This walk-through follows one nanobody as mutations are tried against a DUF1654 domain-containing protein from Pseudomonas. DUF stands for "domain of unknown function". Each variant is made from the best design so far, called the current lead. Nothing here was measured in a lab: a structure prediction model supplied the structures, and its own rating of the interface decided each outcome.

Target, DUF1654 domain-containing protein: MEAHSLDRQSAKTYAALTRRIHAAVHSRLAQAEHQVIIRREPHESQSDWDRLIEEIRDAEVVTITPRPDGSAHLAWYVENEL

Binder, the starting nanobody and first current lead: EVQLVESGGGVVQPGGSLRLSCVASRIPPILSITAWYRQTPGNQRDWLATINYFGNTNYADSVKGRFTVSRDNAKNTVYLQMNSLRPEDTALYYCRDQNLGYWGQGTLVTVSS

Predicted starting complex, target first:
Amino acid sequence: MEAHSLDRQSAKTYAALTRRIHAAVHSRLAQAEHQVIIRREPHESQSDWDRLIEEIRDAEVVTITPRPDGSAHLAWYVENEL
Amino acid sequence: EVQLVESGGGVVQPGGSLRLSCVASRIPPILSITAWYRQTPGNQRDWLATINYFGNTNYADSVKGRFTVSRDNAKNTVYLQMNSLRPEDTALYYCRDQNLGYWGQGTLVTVSS
Repeated sequence: MEAHSLDRQSAKTYAALTRRIHAAVHSRLAQAEHQVIIRREPHESQSDWDRLIEEIRDAEVVTITPRPDGSAHLAWYVENEL
Repeated sequence: EVQLVESGGGVVQPGGSLRLSCVASRIPPILSITAWYRQTPGNQRDWLATINYFGNTNYADSVKGRFTVSRDNAKNTVYLQMNSLRPEDTALYYCRDQNLGYWGQGTLVTVSS
């Protein structure tokens, strides 16, 4: 596999992964609870997943907790929720 | 600490254009839905537009067709392009992260001859 082909494929798969995780974070339940459990699906690459997790981990207001089954728990605080 | 910083406000004549920027610190774009609001003295902040991570937008009727929101995820920046400005657009403009509830400090737009 050529490096350019892997780069283009990775960009497409990363975009699909981020679309799925964005939808999970902004679901009605996740927004009501300010938390969500996300899990890599079998068709999604581990490298895309790791890249996404590191991007989220850099955020100050989001706590990521790895779970024993390989999923991740995301939790965040919302200003002015009262 | 999380910050949203608006910029690009200023004085412009009616019919003119301005582009506002909202730069987010320490919010990954994938977690954000960004909204623009404006406020005149003595009034509540009015919602203008919303944009999600993928660039999907929604607009208040009062600005639809004149204002365009866009984003650059690499810079964690959201823009508000304001065209055909009118004196009633004079206000303090804020961006807000809808998911996390943070507000920026505001940037002033004045439309007058």

Binder residues are numbered sequentially along the chain shown, not by an antibody scheme.

The target site combines helices with a neighboring strand and loops. One helical stretch offers T18, R19, H22, V25 and H26; another offers R51, L52, E55, I56 and A59. Beside them lie V61, V62 and W76, then the loop from Y77 to L82. The surface is therefore largely nonpolar, with two histidines in its midst and charged residues around it. The starting nanobody has no predicted pose firm enough to say which of its residues touch which part of this site.

## Variant 1: positions 33 and 53

The mutations are I to V at position 33, in CDR1, and Y to F at position 53, in CDR2. In this binder, the pair is predicted not to alter binding, so the current lead stays.

Both swaps are conservative. Valine is a slightly smaller nonpolar side chain than isoleucine, and phenylalanine is tyrosine without its hydroxyl. Neither the lead nor the variant has a reliable pose, so the contacts cannot say more.

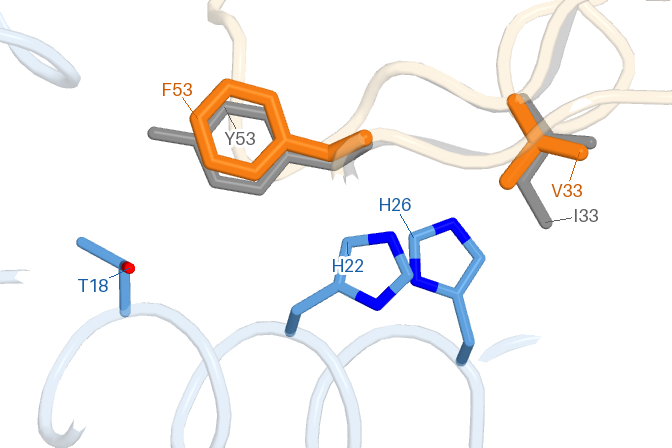
Close-up of I to V at position 33 and Y to F at position 53, with the old side chains gray, the new ones orange and target residues T18, H22 and H26 blue. Only one of the repeated predictions is pictured each time, with dashes for its possible hydrogen bonds; the description keeps to bonds found in a majority of the models.

## Variant 2: positions 29 and 102

P becomes M at position 29, in CDR1, and Y becomes N at position 102, in CDR3. Under these mutations, the interface with the target is predicted to become weaker, and the current lead is kept.

The change at 102 replaces a large aromatic ring with a small polar side chain, which may cost nonpolar contact surface. That is only an inference, since the binder is not placed reliably before or after. The two effects cannot be separated.

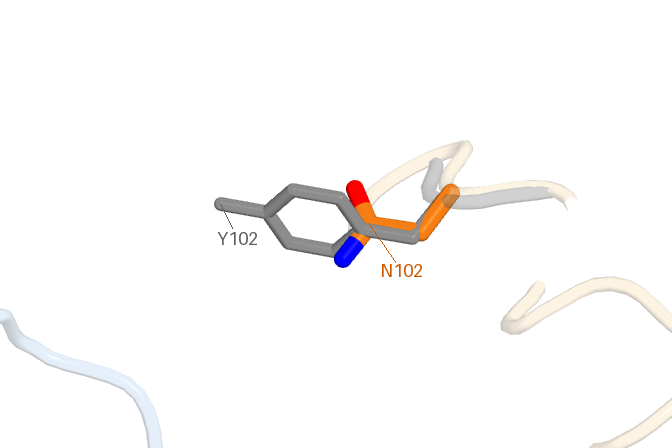
Close-up of Y to N at position 102, with the old binder laid onto the new pose and no target residue close enough to be drawn.

## Variant 3: positions 31 and 100

Here L becomes F at position 31, in CDR1, and L becomes E at position 100, in CDR3. The variant is predicted to engage the target less strongly than the current lead does, and is not carried forward.

The more drastic change is at 100, where a nonpolar side chain becomes negatively charged. A charge is probably a poor match for a largely nonpolar surface. With no dependable pose on either side of the change, the share due to the larger ring at 31 stays unknown.

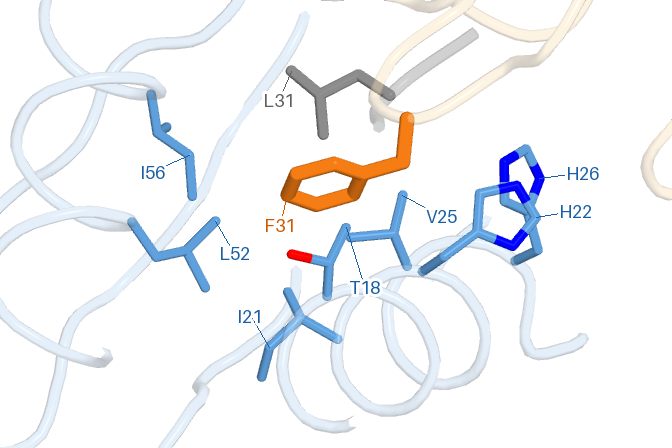
Close-up of L to F at position 31, with target residues including H22, V25, H26 and I56.

## Variant 4: positions 28 and 33

Two CDR1 residues change: P to V at position 28 and I to L at position 33. By prediction, this variant looks like a worse binder than the current lead, which remains in place.

All the side chains involved are nonpolar, so polarity is not the issue. Proline restricts the backbone more than valine does, and losing that restraint may let the loop wander. No settled contacts exist to test the idea.

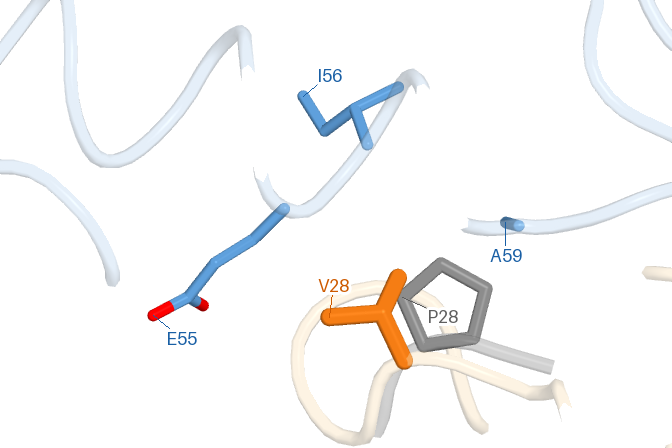
Close-up of P to V at position 28, with target residues E55, I56 and A59.

## Variant 5: positions 30, 53 and 54

The mutations are I to F at position 30, in CDR1, with Y to H at position 53 and F to E at position 54, both in CDR2. The variant will presumably show weaker predicted binding than the current lead, so it is dropped.

At 54, a nonpolar ring gives way to a negative charge, a likely handicap if that residue faces a nonpolar patch. As neither pose is firm, the loss belongs to the three mutations together.

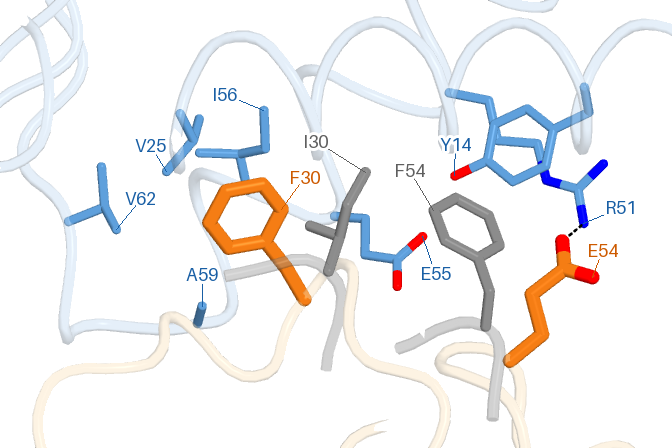
Close-up of I to F at position 30 and F to E at position 54, with target residues including Y14, V25, R51, E55 and I56.

## Variant 6: positions 32 and 52

S becomes Q at position 32, in CDR1, and N becomes D at position 52, in CDR2. In this binder, the pair is predicted to boost binding, and the variant becomes the current lead.

The old residues had no readable contacts. Now the backbone of Q32 hydrogen-bonds to target H22, and D52 packs against the same histidine. Histidine can carry a positive charge, so an acid beside it is plausibly welcome. The Q32 bond comes from the backbone, so the new side chain does not directly explain it.

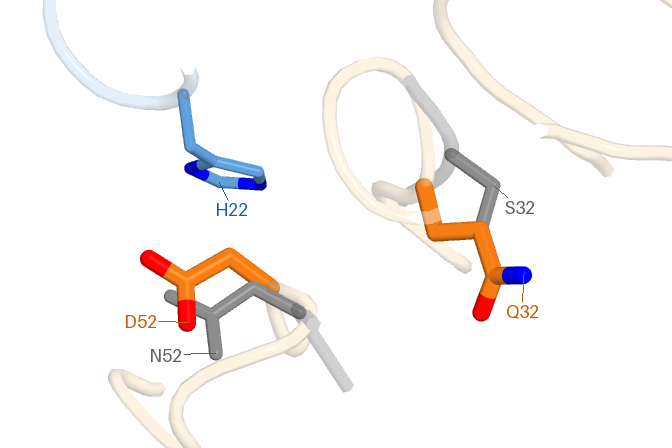
Close-up of S to Q at position 32 and N to D at position 52, with target residue H22.

## Variant 7: positions 53 and 54

Both mutations are in CDR2: Y to H at position 53 and F to G at position 54. Under them, the interface is predicted to become weaker, and the current lead holds.

In the lead, Y53 only grazes target H22, while F54 packs against T18, R19 and H22. The variant has no reliable pose in which to find replacements. Glycine has no side chain to fill the space left by F54, which is the likelier source of trouble, though the pair was tested together.

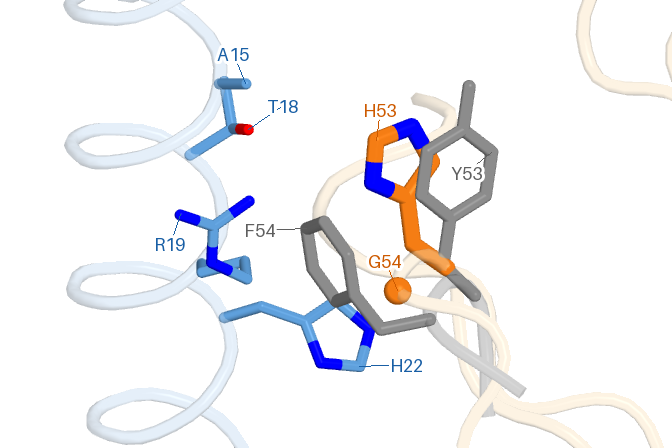
Close-up of Y to H at position 53 and F to G at position 54, with target residues A15, T18, R19 and H22.

## Variant 8: positions 29 and 31

In CDR1, P becomes H at position 29 and L becomes Y at position 31. The variant is predicted to engage the target about as strongly as the current lead does, so the lead does not change.

P29 lightly touches target T18 and H22; H29 instead hydrogen-bonds to E55 and packs against it. Y31 keeps L31's packing on V62 and W76 and adds V25. Elsewhere, binder N99 loses its hydrogen bond to target H26. That loss may offset the gains.

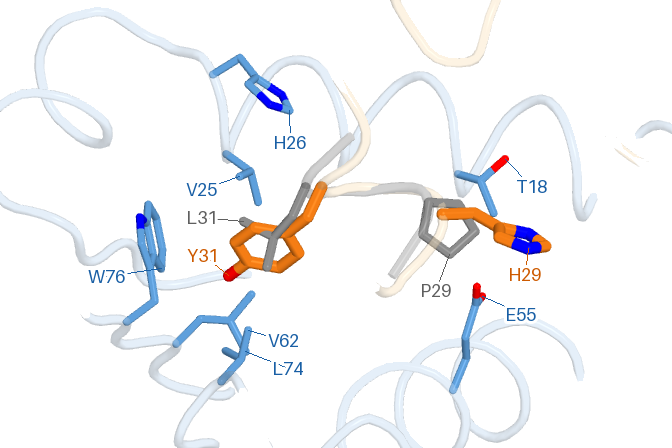
Close-up of P to H at position 29 and L to Y at position 31, with target residues including V25, H26, E55, V62 and W76.

## Variant 9: positions 28 and 54

P becomes M at position 28, in CDR1, and F becomes Q at position 54, in CDR2. By prediction, this looks like a far worse binder than the current lead, and it goes no further.

P28 had packed against target A59 and V61, and F54 against T18, R19 and H22. The variant's pose is too uncertain to show either contact. Glutamine is polar and lacks an aromatic ring, so it is probably a poor stand-in for F54. The methionine at 28 may contribute too.

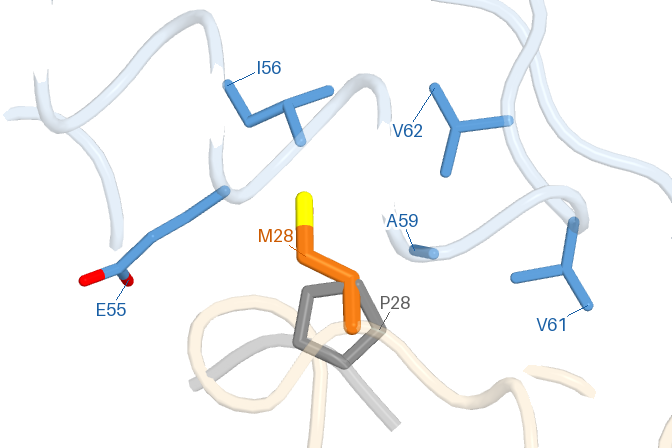
Close-up of P to M at position 28, with target residues including I56, A59, V61 and V62.

## Variant 10: positions 31 and 53

The mutations are L to N at position 31, in CDR1, and Y to G at position 53, in CDR2. This variant will presumably show much weaker predicted binding than the current lead, which stays.

L31 packs on target V62 and W76, whereas Y53 makes only slight contact with H22. Neither contact can be traced in the variant, which lacks a trustworthy pose. Asparagine is polar and suits a nonpolar patch poorly, a likely part of the loss, though glycine at 53 also removes a side chain.

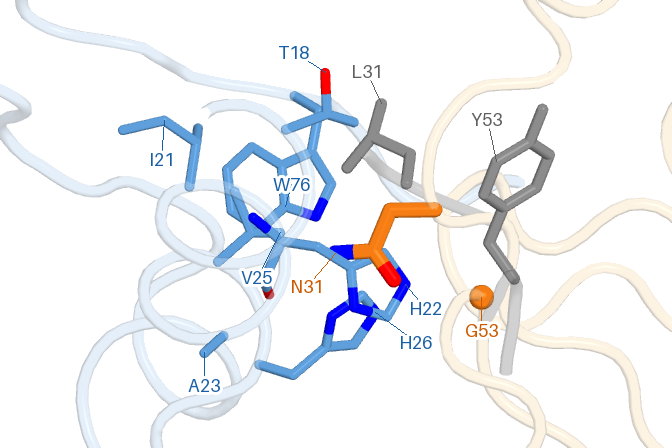
Close-up of L to N at position 31 and Y to G at position 53, with the variant laid onto the earlier design's pose and target residues including H22, V25, H26 and W76.

## Variant 11: positions 33 and 101

I becomes Q at position 33, in CDR1, and G becomes D at position 101, in CDR3. In this binder, the pair is predicted to reduce binding, so the current lead is retained.

I33 had packed against target H26, and G101 had lightly touched V78, E79 and N80. The variant's contacts cannot be read with confidence. Aspartate brings a negative charge close to E79, so repulsion is a reasonable suspicion. The glutamine at 33 may matter as well.

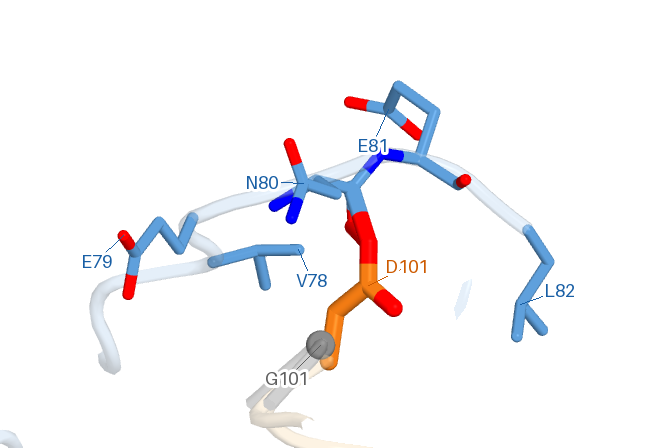
Close-up of G to D at position 101, with target residues V78, E79, N80, E81 and L82.

## Variant 12: positions 53 and 99

Y becomes I at position 53, in CDR2, and N becomes V at position 99, in CDR3. Under these mutations, the interface is predicted to become stronger, and the variant takes over as the current lead.

I53 packs on target H22, which Y53 had only brushed. N99 gives up hydrogen bonds to H26 and Q31, but V99 keeps packing on H26 and adds W76. Binder I30 also gains packing on H22. A nonpolar side chain probably suits the space beside W76 better than a polar one, though position 53 changed at the same time.

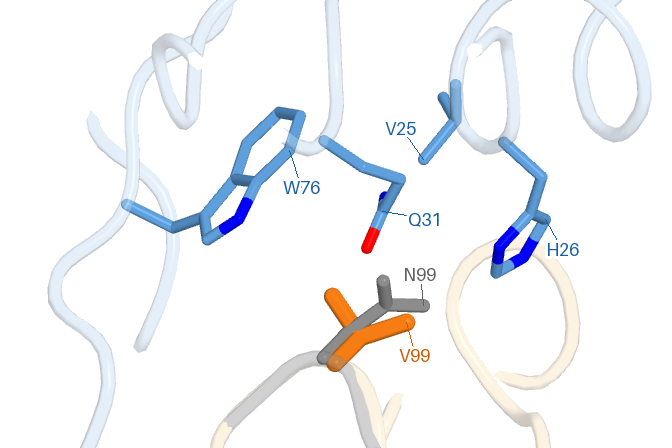
Close-up of N to V at position 99, with target residues V25, H26, Q31 and W76.

## Variant 13: positions 26, 31 and 32

Three CDR1 mutations come together: R to K at position 26, L to P at position 31 and Q to M at position 32. The variant is predicted to engage the target far less strongly than the current lead does, and is set aside.

L31 had packed on target V25 and V62, with its backbone hydrogen-bonded to H26. R26 and Q32 had made only light contacts. None of this survives in a dependable pose. Proline restricts the backbone and may disturb the loop at 31, but the trial does not isolate it.

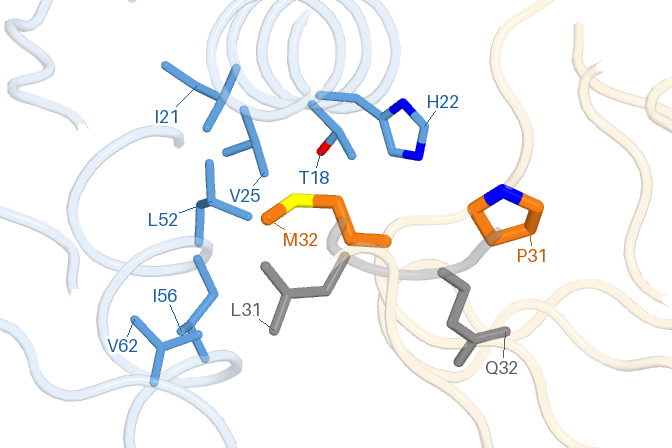
Close-up of L to P at position 31 and Q to M at position 32, with target residues including H22, V25, I56 and V62.

## Variant 14: positions 31 and 54

L becomes R at position 31, in CDR1, and F becomes Y at position 54, in CDR2. By prediction, this variant looks like a much worse binder than the current lead, so nothing is carried forward.

L31 sits against target V25 and V62, and F54 against T18, R19 and H22. The variant has no firm pose. Arginine would put a positive charge where leucine met nonpolar side chains, a plausible cost. Tyrosine at 54 adds only a hydroxyl, but its share is unknown.

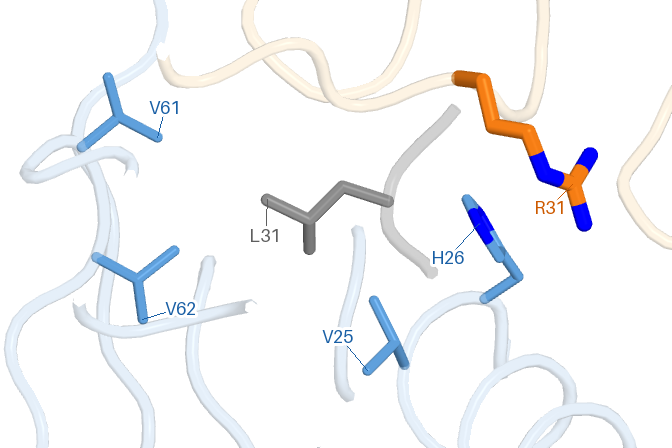
Close-up of L to R at position 31, with the variant laid onto the earlier design's pose and target residues V25, H26, V61 and V62.

## Variant 15: positions 29, 53 and 99

P becomes K at position 29, in CDR1; I returns to Y at position 53, in CDR2; and V becomes L at position 99, in CDR3. This variant will presumably show much stronger predicted binding than the current lead, and replaces it.

K29 touches target E55 as lightly as P29 did, though their opposite charges may help. Y53 falls back to grazing H22, and L99 still packs on H26 and W76. Elsewhere, L31 gains I56 but loses V62, I33 gains H22, and both I30 and D52 lose packing on H22. These mixed changes do not explain so large a gain.

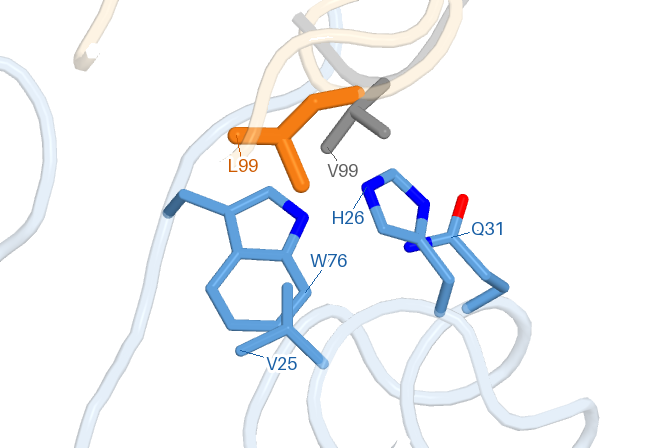
Close-up of V to L at position 99, with target residues V25, H26, Q31 and W76.

## Variant 16: positions 54 and 99

F becomes Y at position 54, in CDR2, and L returns to V at position 99, in CDR3. In this binder, the pair is predicted to reduce binding sharply, leaving the current lead in place.

Y54 gains hydrogen bonds to target T18 and the backbone of R19, and still packs on R19 and H22. V99 gives up H26, keeps W76, and adds V25 and a backbone hydrogen bond to W76. On contacts alone this looks respectable, so they do not explain the drop. The added polarity at 54 may carry a cost that the new bonds do not repay.

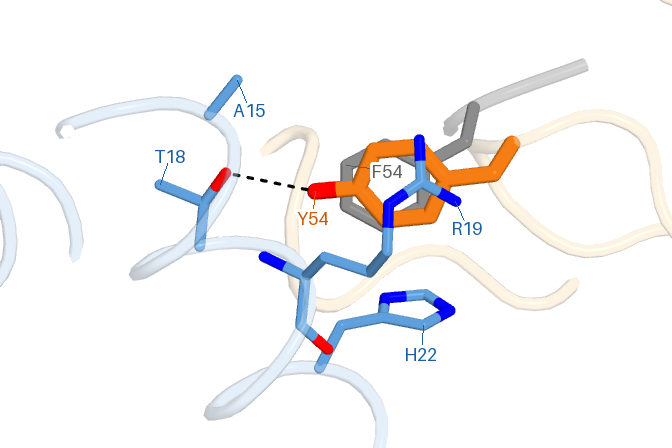
Close-up of F to Y at position 54, with target residues A15, T18, R19 and H22.

## Variant 17: positions 31 and 54

L becomes M at position 31, in CDR1, and F becomes Y at position 54, in CDR2. Under these mutations, the interface is predicted to become much weaker, and the current lead survives.

M31 keeps V25 and the backbone hydrogen bond to target H26, but trades I56 for V62. Y54 again hydrogen-bonds to T18 and the R19 backbone. D52 gains packing on H22, and L99 on V25. The contacts again fail to explain the loss. The hydroxyl at 54 remains a suspect, but it has never been tested alone.

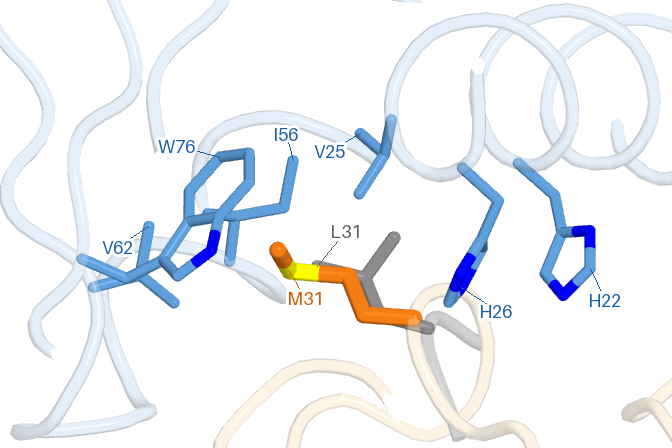
Close-up of L to M at position 31, with target residues including V25, H26, I56, V62 and W76.

## Variant 18: positions 33 and 99

I becomes K at position 33, in CDR1, and L becomes V at position 99, in CDR3. The variant is predicted to engage the target more strongly than the current lead does, and becomes the new lead.

K33 keeps packing on target H26 but loses H22; V99 retains L99's packing on H26 and W76. I30 gains I21 but loses L52 and a backbone hydrogen bond to H22, while L31 exchanges V25 for V62. K29 now lies near R51, a like charge that should not help. The contacts leave the improvement unexplained.

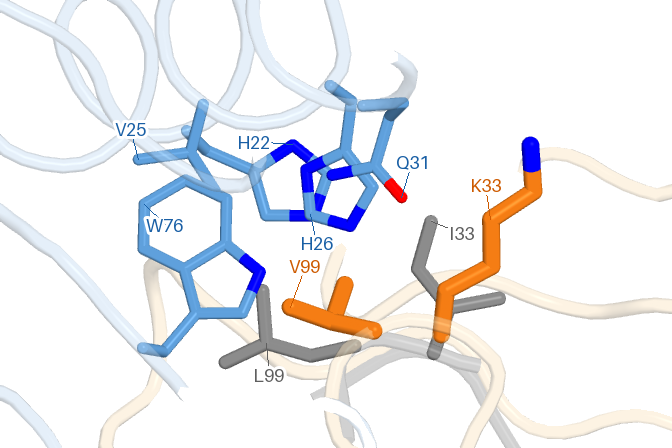
Close-up of I to K at position 33 and L to V at position 99, with target residues H22, V25, H26, Q31 and W76.

## Variant 19: positions 30 and 52

I becomes Y at position 30, in CDR1, and D becomes Y at position 52, in CDR2. By prediction, this variant looks like a far worse binder than the current lead, which is kept.

I30 packs on target T18, I21, H22 and I56; Y30 keeps H22 and I56, adds L52, and loses the other two. Y52 packs on H22 and H26, but the acid beside H22 is gone. P28 loses I56, and K29 no longer sits near R51. Tyrosine is bulkier than isoleucine and may fit poorly at 30, though both positions changed.

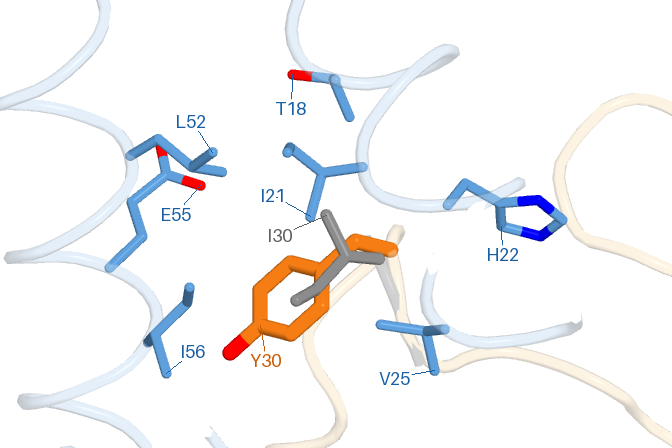
Close-up of I to Y at position 30, with target residues including T18, I21, H22, L52 and I56.

## The overall best

The best design is variant 18, predicted to bind far more strongly than the starting nanobody. It differs from the start by P to K at 29, S to Q at 32, I to K at 33, N to D at 52 and N to V at 99.

Final binder: EVQLVESGGGVVQPGGSLRLSCVASRIPKILQKTAWYRQTPGNQRDWLATIDYFGNTNYADSVKGRFTVSRDNAKNTVYLQMNSLRPEDTALYYCRDQVLGYWGQGTLVTVSS

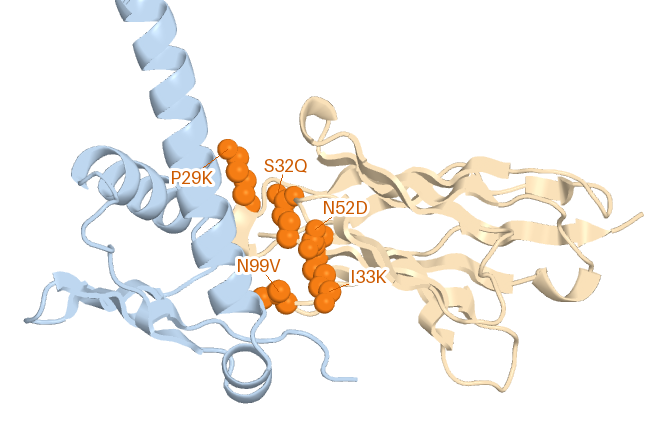
The whole final complex, with the target pale blue, the binder pale orange and the side chains that differ from the start shown as orange spheres.

## What this target wants from a binder

The predictions favor a nonpolar CDR1 core. P28 packs on target I56, A59 and V61, I30 on T18, I21, H22 and I56, and L31 on V62. Every replacement tried at 28 or 30 came with a loss. At 31, only tyrosine came through level; asparagine, arginine, proline, phenylalanine and methionine all sat in weaker variants.

In CDR2, keep F54 against T18, R19 and H22. Glutamate, glycine, glutamine and tyrosine each appeared only in losing combinations. Aspartate at 52 is favored beside H22, with the doubt that it arrived alongside Q32.

In CDR3, position 99 favors a nonpolar side chain near H26 and W76, but the trials do not settle valine against leucine. L100 packs on V61 and W76, and Y102 on E79; polar or charged replacements there accompanied losses. R96 and W103 also meet the loop around N80 and L82.

Lysine is tolerated at 29 and 33, in the company tested. Avoid placing charge or extra polarity at 31, 54 or 100, and be wary of a negative charge at 101, near E79. Most of these lessons come from mutations made together, so they are leads to test one at a time.